# Side-chain changes in a nanobody designed against ribosomal protein uS15

Target, the bacterial small ribosomal subunit protein uS15: MITKEEKQELVDRFGNGPDDTGTPEVQIAIFTKRIQRLTEHLKEHPNDNSTRHGLLDLVGKRRRLLNYLEDNEIERYRSIRDELELRK

Starting nanobody (VHH): QWQLVESGGGLVQAGGSLRLSCTASGFTSRIYMMGWYRQTAGNEREWVAFIFKLGATIYADSVKGRFTISRDNAKNTVYLQMNSLKPEDTAVYYCAALGNTKDLDLHWGQGTPVTVSS

In silico complex, binder last:
């Protein structure tokens, strides 16, 4: 789970304004933090298949946004990958 | 770096079976999960089945009871046994692997087409 404060920090860091949750970089950052929390949860609850479904859904959504940036906004793609320390 | 090579796709009649395989090379000791996505014409890729490092398996609702994922750790290979195939299963099937939990970057194979005729 991501807190309201954590979400606002990501919006402030990556968004184009204080309420900008629609920017791909903001969404990618939110998905990345949620994915990390779900994998930590699964270490403690390895039989939680509902969480595994959610994890796969988020990984797919994030990849779609990364592909969009890679195809259309290459410098933004490189920037968000570097900022979030994602593998090339 | 990572290489994922799929095989086993083809044309089959509804009700038939196919077995897909995918072999990983490179940093395979760091695989957190490995499995399959599929993409139908005009749609986004959707996950189908995955096997996790410690052995847990997970299936999309649309394939439960018909598809079985398994793994041969000695060969770094995952298999997708697809039974009772339907025309709706027609898609390009992509092997996918996720390396480690900190990176969380998804890697794809080239895809293997599966056509299920009625």
């Amino acid at each position: 789970m991501i807190t309201k404060e954590e979400k606002q920090e990501l919006v402030d860091r990556f968004g184009n304004g204080p309420d900008d949750t629609g920017t791909p970089e903001v969404q990618i950052a939110i998905f990345t933090k949620r994915i990390q929390r779900l994998t930590e949860h699964l270490k403690e609850h390895p039989n939680d298949n509902s969480t595994r479904h959610g994890l796969l859904d988020l990984v797919g959504k994030r990849r779609r946004l990364l592909n969009y940036l890679e195809d259309n906004e290459i410098e933004r793609y490189r920037s968000i990958r570097d900022e979030l320390e994602l593998r090339k | 770096q990572w290489q994922l090579v799929e095989s086993g796709g083809g044309l089959v009649q509804a009700g038939g079976s196919l077995r897909l395989s995918c072999t990983a090379s490179g940093f395979t000791s760091r695989i957190y999960m490995m499995g399959w996505y599929r993409q139908t014409a005009g749609n986004e890729r959707e996950w189908v089945a995955f096997i996790f490092k410690l052995g847990a398996t997970i299936y999309a609702d649309s394939v439960k009871g018909r598809f079985t994922i398994s793994r041969d750790n000695a060969k770094n290979t995952v298999y997708l046994q697809m039974n009772s195939l339907k025309p709706e299963d027609t898609a390009v099937y992509y092997c996918a692997a996720l390396g480690n939990t900190k990176d969380l970057d998804l890697h794809w194979g080239q895809g293997t087409p599966v056509t299920v005729s009625s």

The site is mostly helical, spanning target Thr32 to Leu42 and Asn49 to Asn67, together with the tail from Leu84 to Lys88. Nonpolar target residues, including Ile35, Leu55, Leu56 and Val59, lie among several arginines. Numbering is sequential along each chain and follows no antibody scheme. All structures here are computed, so every effect on binding is a prediction rather than a measurement.

## CDR2 and CDR3 along the helices

The first step combines T57Q, I58H and L104Y, and is expected to hurt. In the starting binder, Thr57 grazes target Asn49, Ile58 rests against target Arg52, His53 and Leu56, and Leu104 meets target Ile35 and Gln36. The variant cannot be placed reliably, so its contacts are unknown, and the starting design stays.

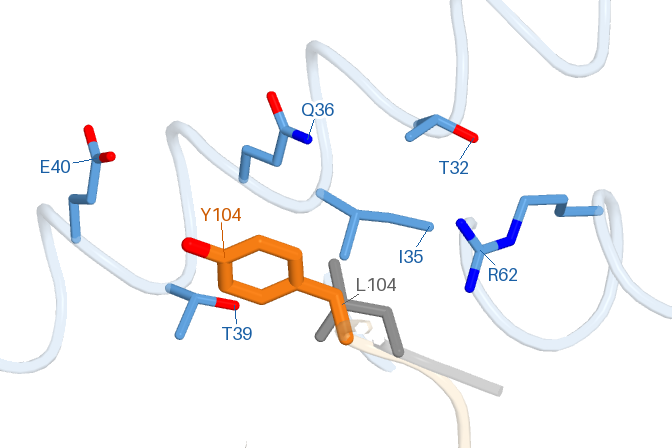
L104Y is shown with the old side chain gray, the new one orange and target residues, including Ile35, Gln36 and Thr39, blue. Here and below, any dashes link polar atoms that lie close in one sampled model; the text counts only contacts that most of the models share.

I58Y alone gives a predicted loss and is dropped. No dependable pose emerges, but a tyrosine ring may be too large for the space that binder Ile58 fills beside target Arg52, His53 and Leu56.

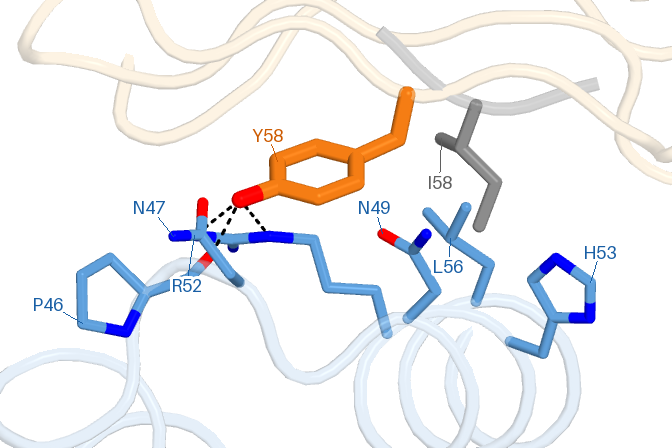
I58Y is shown beside target Arg52, His53 and Leu56.

Together, L104V, D105E and L106N are predicted to be damaging and are not kept. Binder Asp105 originally forms salt bridges with target Arg63 and Arg81, while binder Leu106 covers target Val59. A polar asparagine plausibly suits that valine poorly, though the pose is uncertain and no change is isolated.

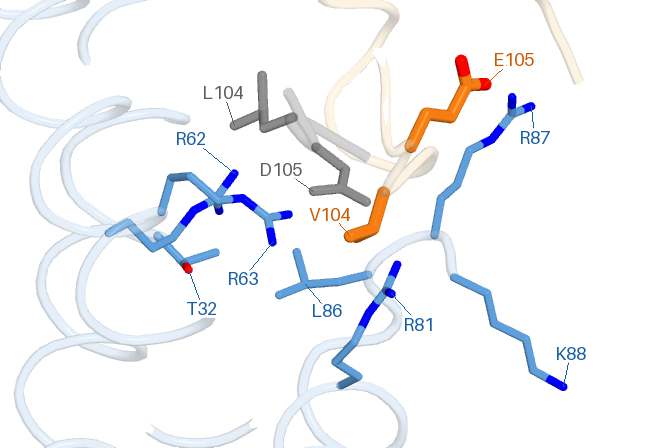
L104V and D105E are laid onto the earlier pose near target Arg62, Arg63 and Arg81.

D103W is predicted to be tolerated, without a gain, and is not adopted. The binder trades a salt bridge to target Arg87 for tryptophan contacts with target Thr32, Gln36 and Leu84 to Leu86, including a hydrogen bond to the Leu84 backbone. The added surface may simply offset the lost charge pair.

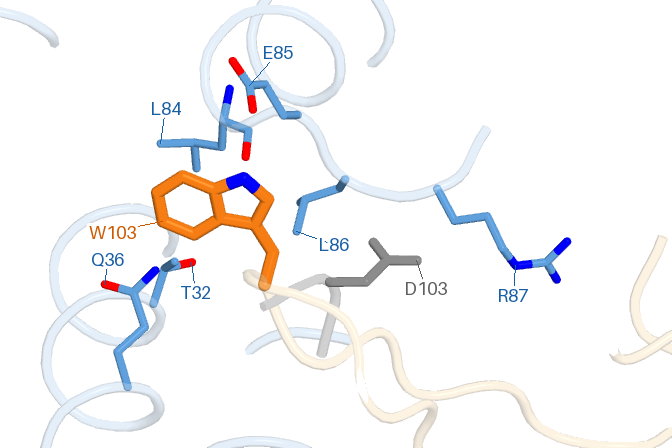
D103W appears among target Thr32, Gln36, Leu84 and Arg87.

A predicted loss follows F50D, T57Y and L104T, so the starting design stands. Binder Phe50 and Leu104 ordinarily cover target Leu56 and Ile35, respectively. Charged or polar replacements probably match these nonpolar partners poorly, but the variant's placement is unresolved.

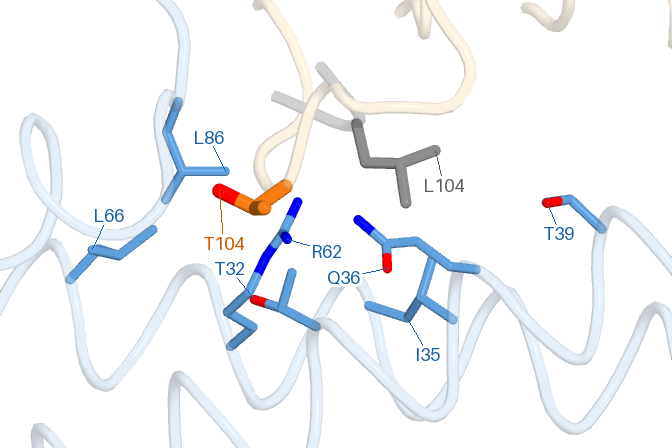
L104T is laid onto the earlier pose near target Ile35, Gln36 and Thr39.

I58H on its own is expected to hurt and is set aside. As with tyrosine, there is no trustworthy pose, suggesting that a ring fits badly against target Arg52 and His53. This change could be enough to account for the first step.

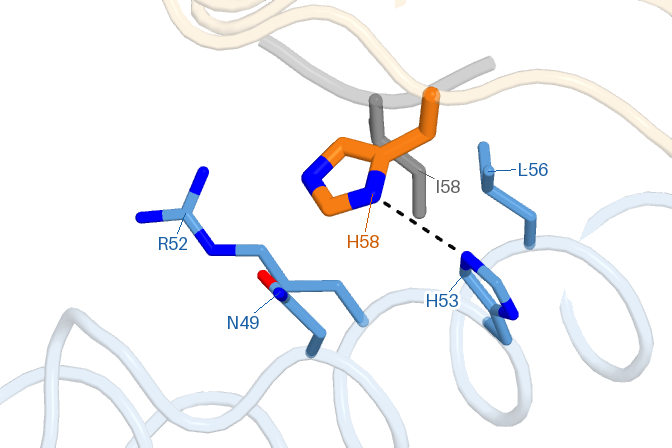
I58H is shown with target Asn49, Arg52, His53 and Leu56.

D103A is predicted to be neutral and is not retained. Binder Ala103 lacks the salt bridge to target Arg87, but touches target Leu86 and hydrogen-bonds through its backbone to target Arg62. With both alanine and tryptophan tolerated, the bridge appears dispensable.

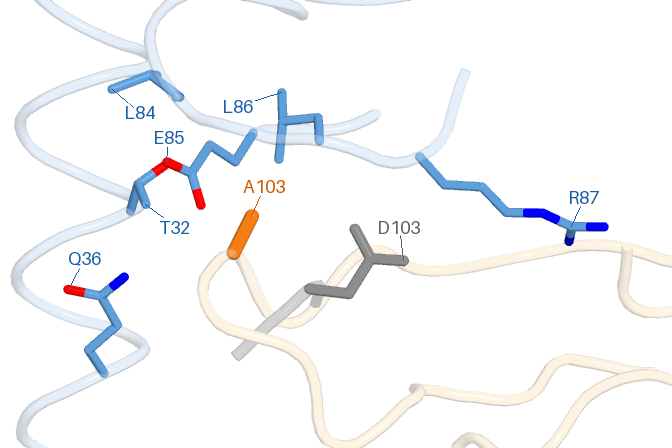
D103A appears near target Leu86 and Arg87.

F50W is predicted to be damaging and is discarded. Binder Phe50 lies against target Leu56, where the larger indole may not fit, although no reliable model confirms this.

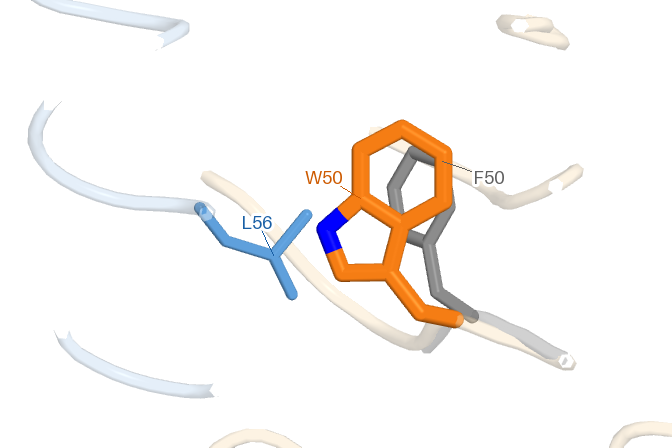
F50W is laid onto the earlier pose beside target Leu56.

I58V brings a predicted gain and becomes the best design so far. Binder Val58 keeps target Arg52 and His53 as partners and exchanges Leu56 for Asn49. Elsewhere, binder Tyr32, Met33 and Leu104 now reach target Leu55, Val59 and Arg62, respectively. Removing one carbon while keeping a branched, nonpolar shape may let the surfaces settle together.

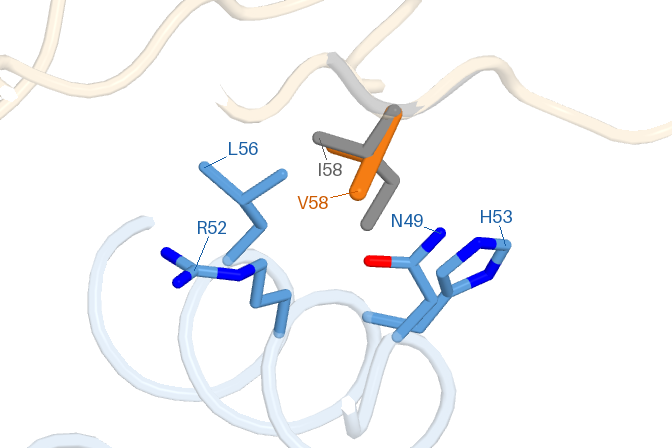
I58V is shown against target Asn49, Arg52, His53 and Leu56.

## CDR1 and CDR3 around the nonpolar patch

On the Val58 design, L104Y is expected to hurt and is not kept. Binder Leu104 lies against target Arg62, Arg81 and Leu84, whereas tyrosine sits by target Ile35, Gln36 and Thr39. Binder Tyr32 also loses target Leu55, so accommodating the ring may disturb neighboring packing.

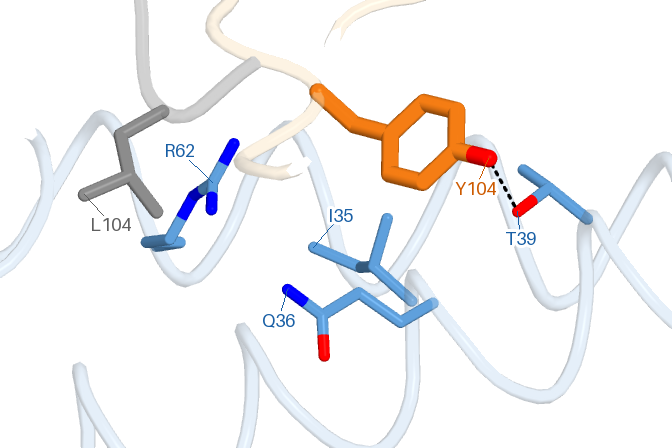
L104Y is shown near target Ile35, Gln36, Thr39 and Arg62, with the old binder laid onto the new pose.

Combining Y32F, V58Y and L104I produces a large predicted loss, and none is carried forward. Binder Tyr32, which contacts target Thr39 and Leu55, loses its hydroxyl, and the new pose is undetermined. Tyrosine at binder position 58 is a likely contributor, given its earlier result alone.

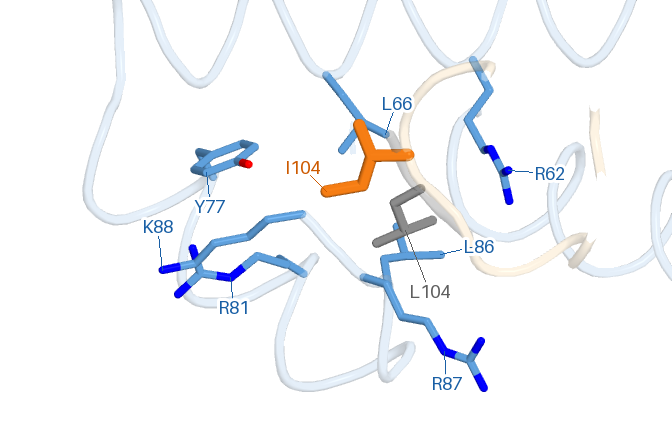
L104I appears with target Arg62, Leu66, Arg81 and Leu86.

Y32S, F52K and L106F are jointly predicted to be severely damaging and are rejected. They remove two binder rings that touch target Leu55, put a positive charge near target Arg52, and enlarge the residue facing target Val59 and Arg63. Lost packing and repulsion are plausible causes, but no credible pose is available.

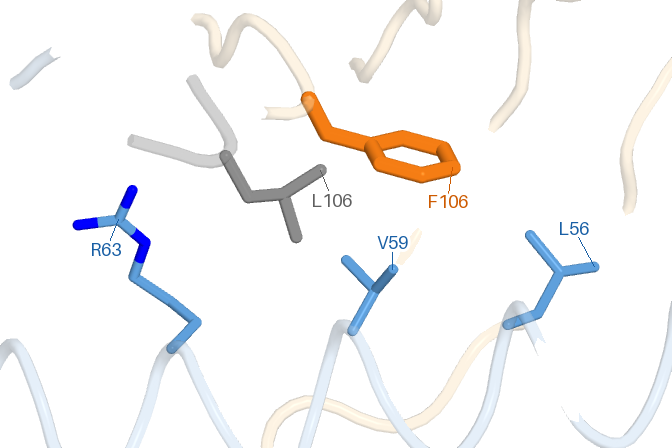
L106F is shown beside target Leu56, Val59 and Arg63.

M33A is expected to help and joins I58V in the best design so far. Binder Met33 touches target Leu56 and Val59, while alanine makes no persistent contact. Binder Trp47, Phe52 and Leu104 gain packing against target Asp57, Leu56 and Leu55, respectively, although other contacts lapse, including binder Thr101 with target Thr39. The methionine may have been crowding its neighbors.

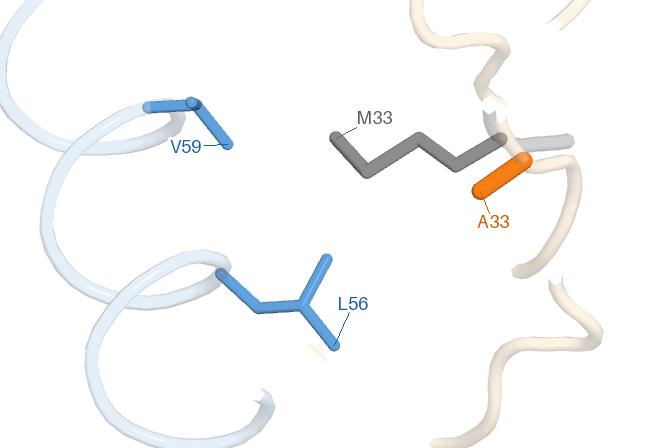
M33A is shown facing target Leu56 and Val59.

L106P causes a large predicted loss and is dropped. Binder Leu106 contacts target Val59 and Arg63, with a backbone hydrogen bond to the latter. Proline keeps only the valine contact, and the pose shifts, separating binder Phe52 from target Leu56 and binder Val58 from target Asn49. Its rigid ring probably distorts the CDR3 backbone.

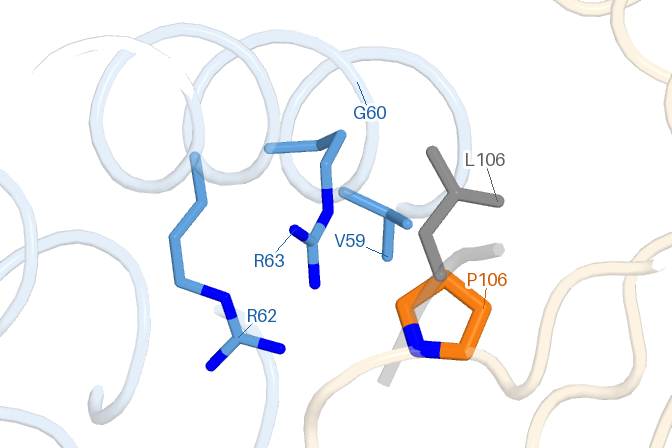
L106P appears beside target Val59, Gly60, Arg62 and Arg63.

## CDR3 between the helices and the target's tail

The set Y32F, A56S and L104Y is expected to hurt and is not adopted. Binder Ala56 rests on target Arg52, which serine only brushes, and binder position 32 makes little contact either way. Binder Tyr104 keeps target Ile35 but exchanges Leu55 for Thr39. Looser packing may be responsible, though the changes cannot be separated.

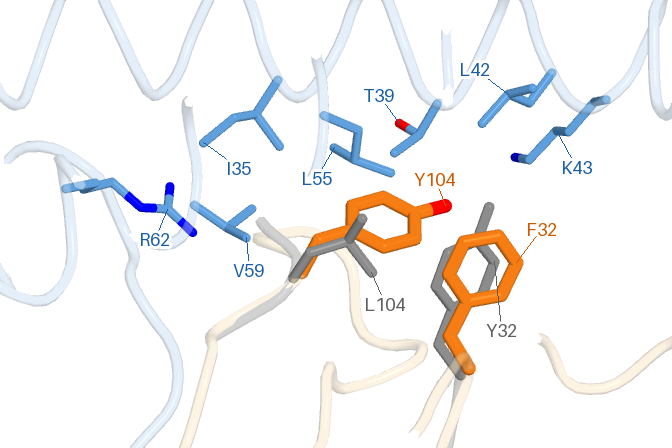
L104Y and Y32F are shown with target Ile35, Thr39, Leu42 and Leu55.

The set T57I, D103T and L104Y is predicted to be advantageous, and all three enter the best design so far. Binder Thr103 adds contacts with target Thr32 and Leu86. Binder Tyr104 again leaves target Leu55, but now hydrogen-bonds to target Thr39, and the backbone of binder Lys102 bonds to target Gln36. Binder position 57 still only grazes target Asn49. Since L104Y alone gives a predicted loss on an earlier design, any benefit from it probably depends on its surroundings.

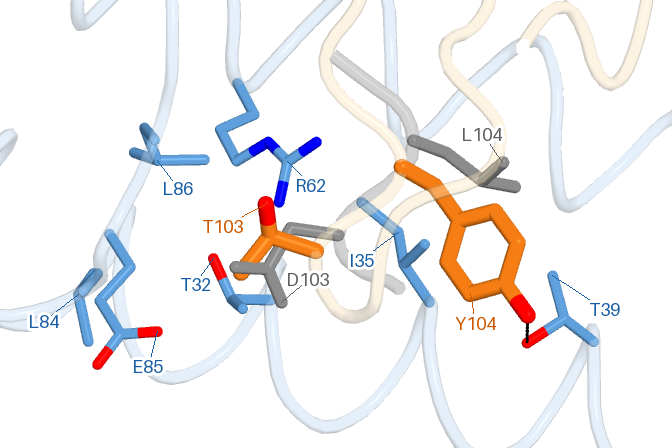
D103T and L104Y appear among target Thr32, Ile35, Thr39 and Leu86.

T103D is predicted to make little difference, and threonine stays. Aspartate keeps the backbone bond to target Arg62 and the contact with target Leu86. The contact with target Thr32 and the bond from binder Lys102 to target Gln36 disappear at little apparent cost, suggesting that threonine alone does not explain the preceding gain.

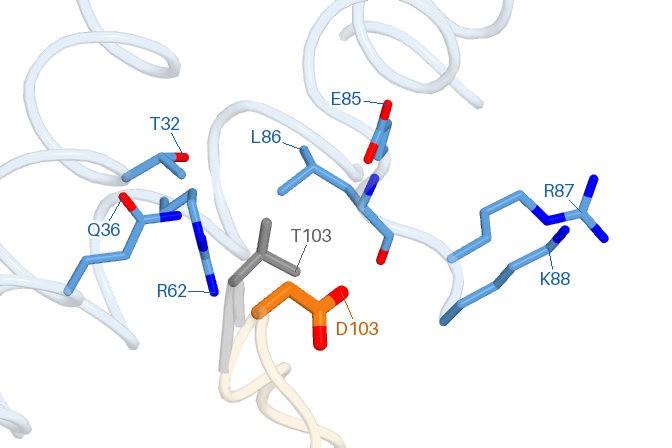
T103D is shown near target Thr32, Gln36, Arg62 and Leu86.

## The whole interface

The best design overall carries M33A, T57I, I58V, D103T and L104Y. It shows a large predicted gain over the start, with moderate confidence in the modeled interface.

Final nanobody: QWQLVESGGGLVQAGGSLRLSCTASGFTSRIYAMGWYRQTAGNEREWVAFIFKLGAIVYADSVKGRFTISRDNAKNTVYLQMNSLKPEDTAVYYCAALGNTKTYDLHWGQGTPVTVSS

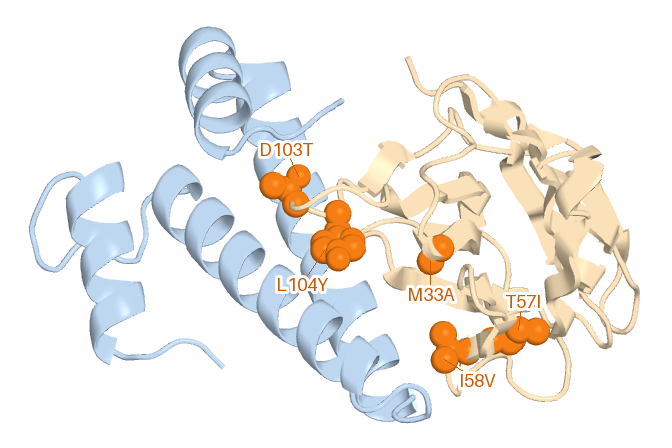
The final complex shows the target in pale blue and the binder in pale orange, with side chains that differ from the start as orange spheres.

The predictions favor a binder that covers target Leu56 and its neighbors with aromatic residues, here Trp47, Phe50 and Phe52, and covers target Val59 with Leu98 and Leu106. In the binder framework, Glu44 pairs with target Arg64 and Trp108 lies against target Arg63. The CDR3 backbone hydrogen-bonds to target Arg62 from positions 103 and 104, and to target Arg63 from position 106.

Small nonpolar residues are favored beside this core, with alanine at binder position 33 and valine at 58. Binder position 103 accepts varied side chains, while 104 suits leucine, or tyrosine in the final setting, where it bonds to target Thr39. The predictions argue against rings at binder position 58, tryptophan at 50 and especially proline at 106. Less certainly, because they appear only in combinations, polar or charged replacements at binder positions 50, 52 and 106 are also disfavored.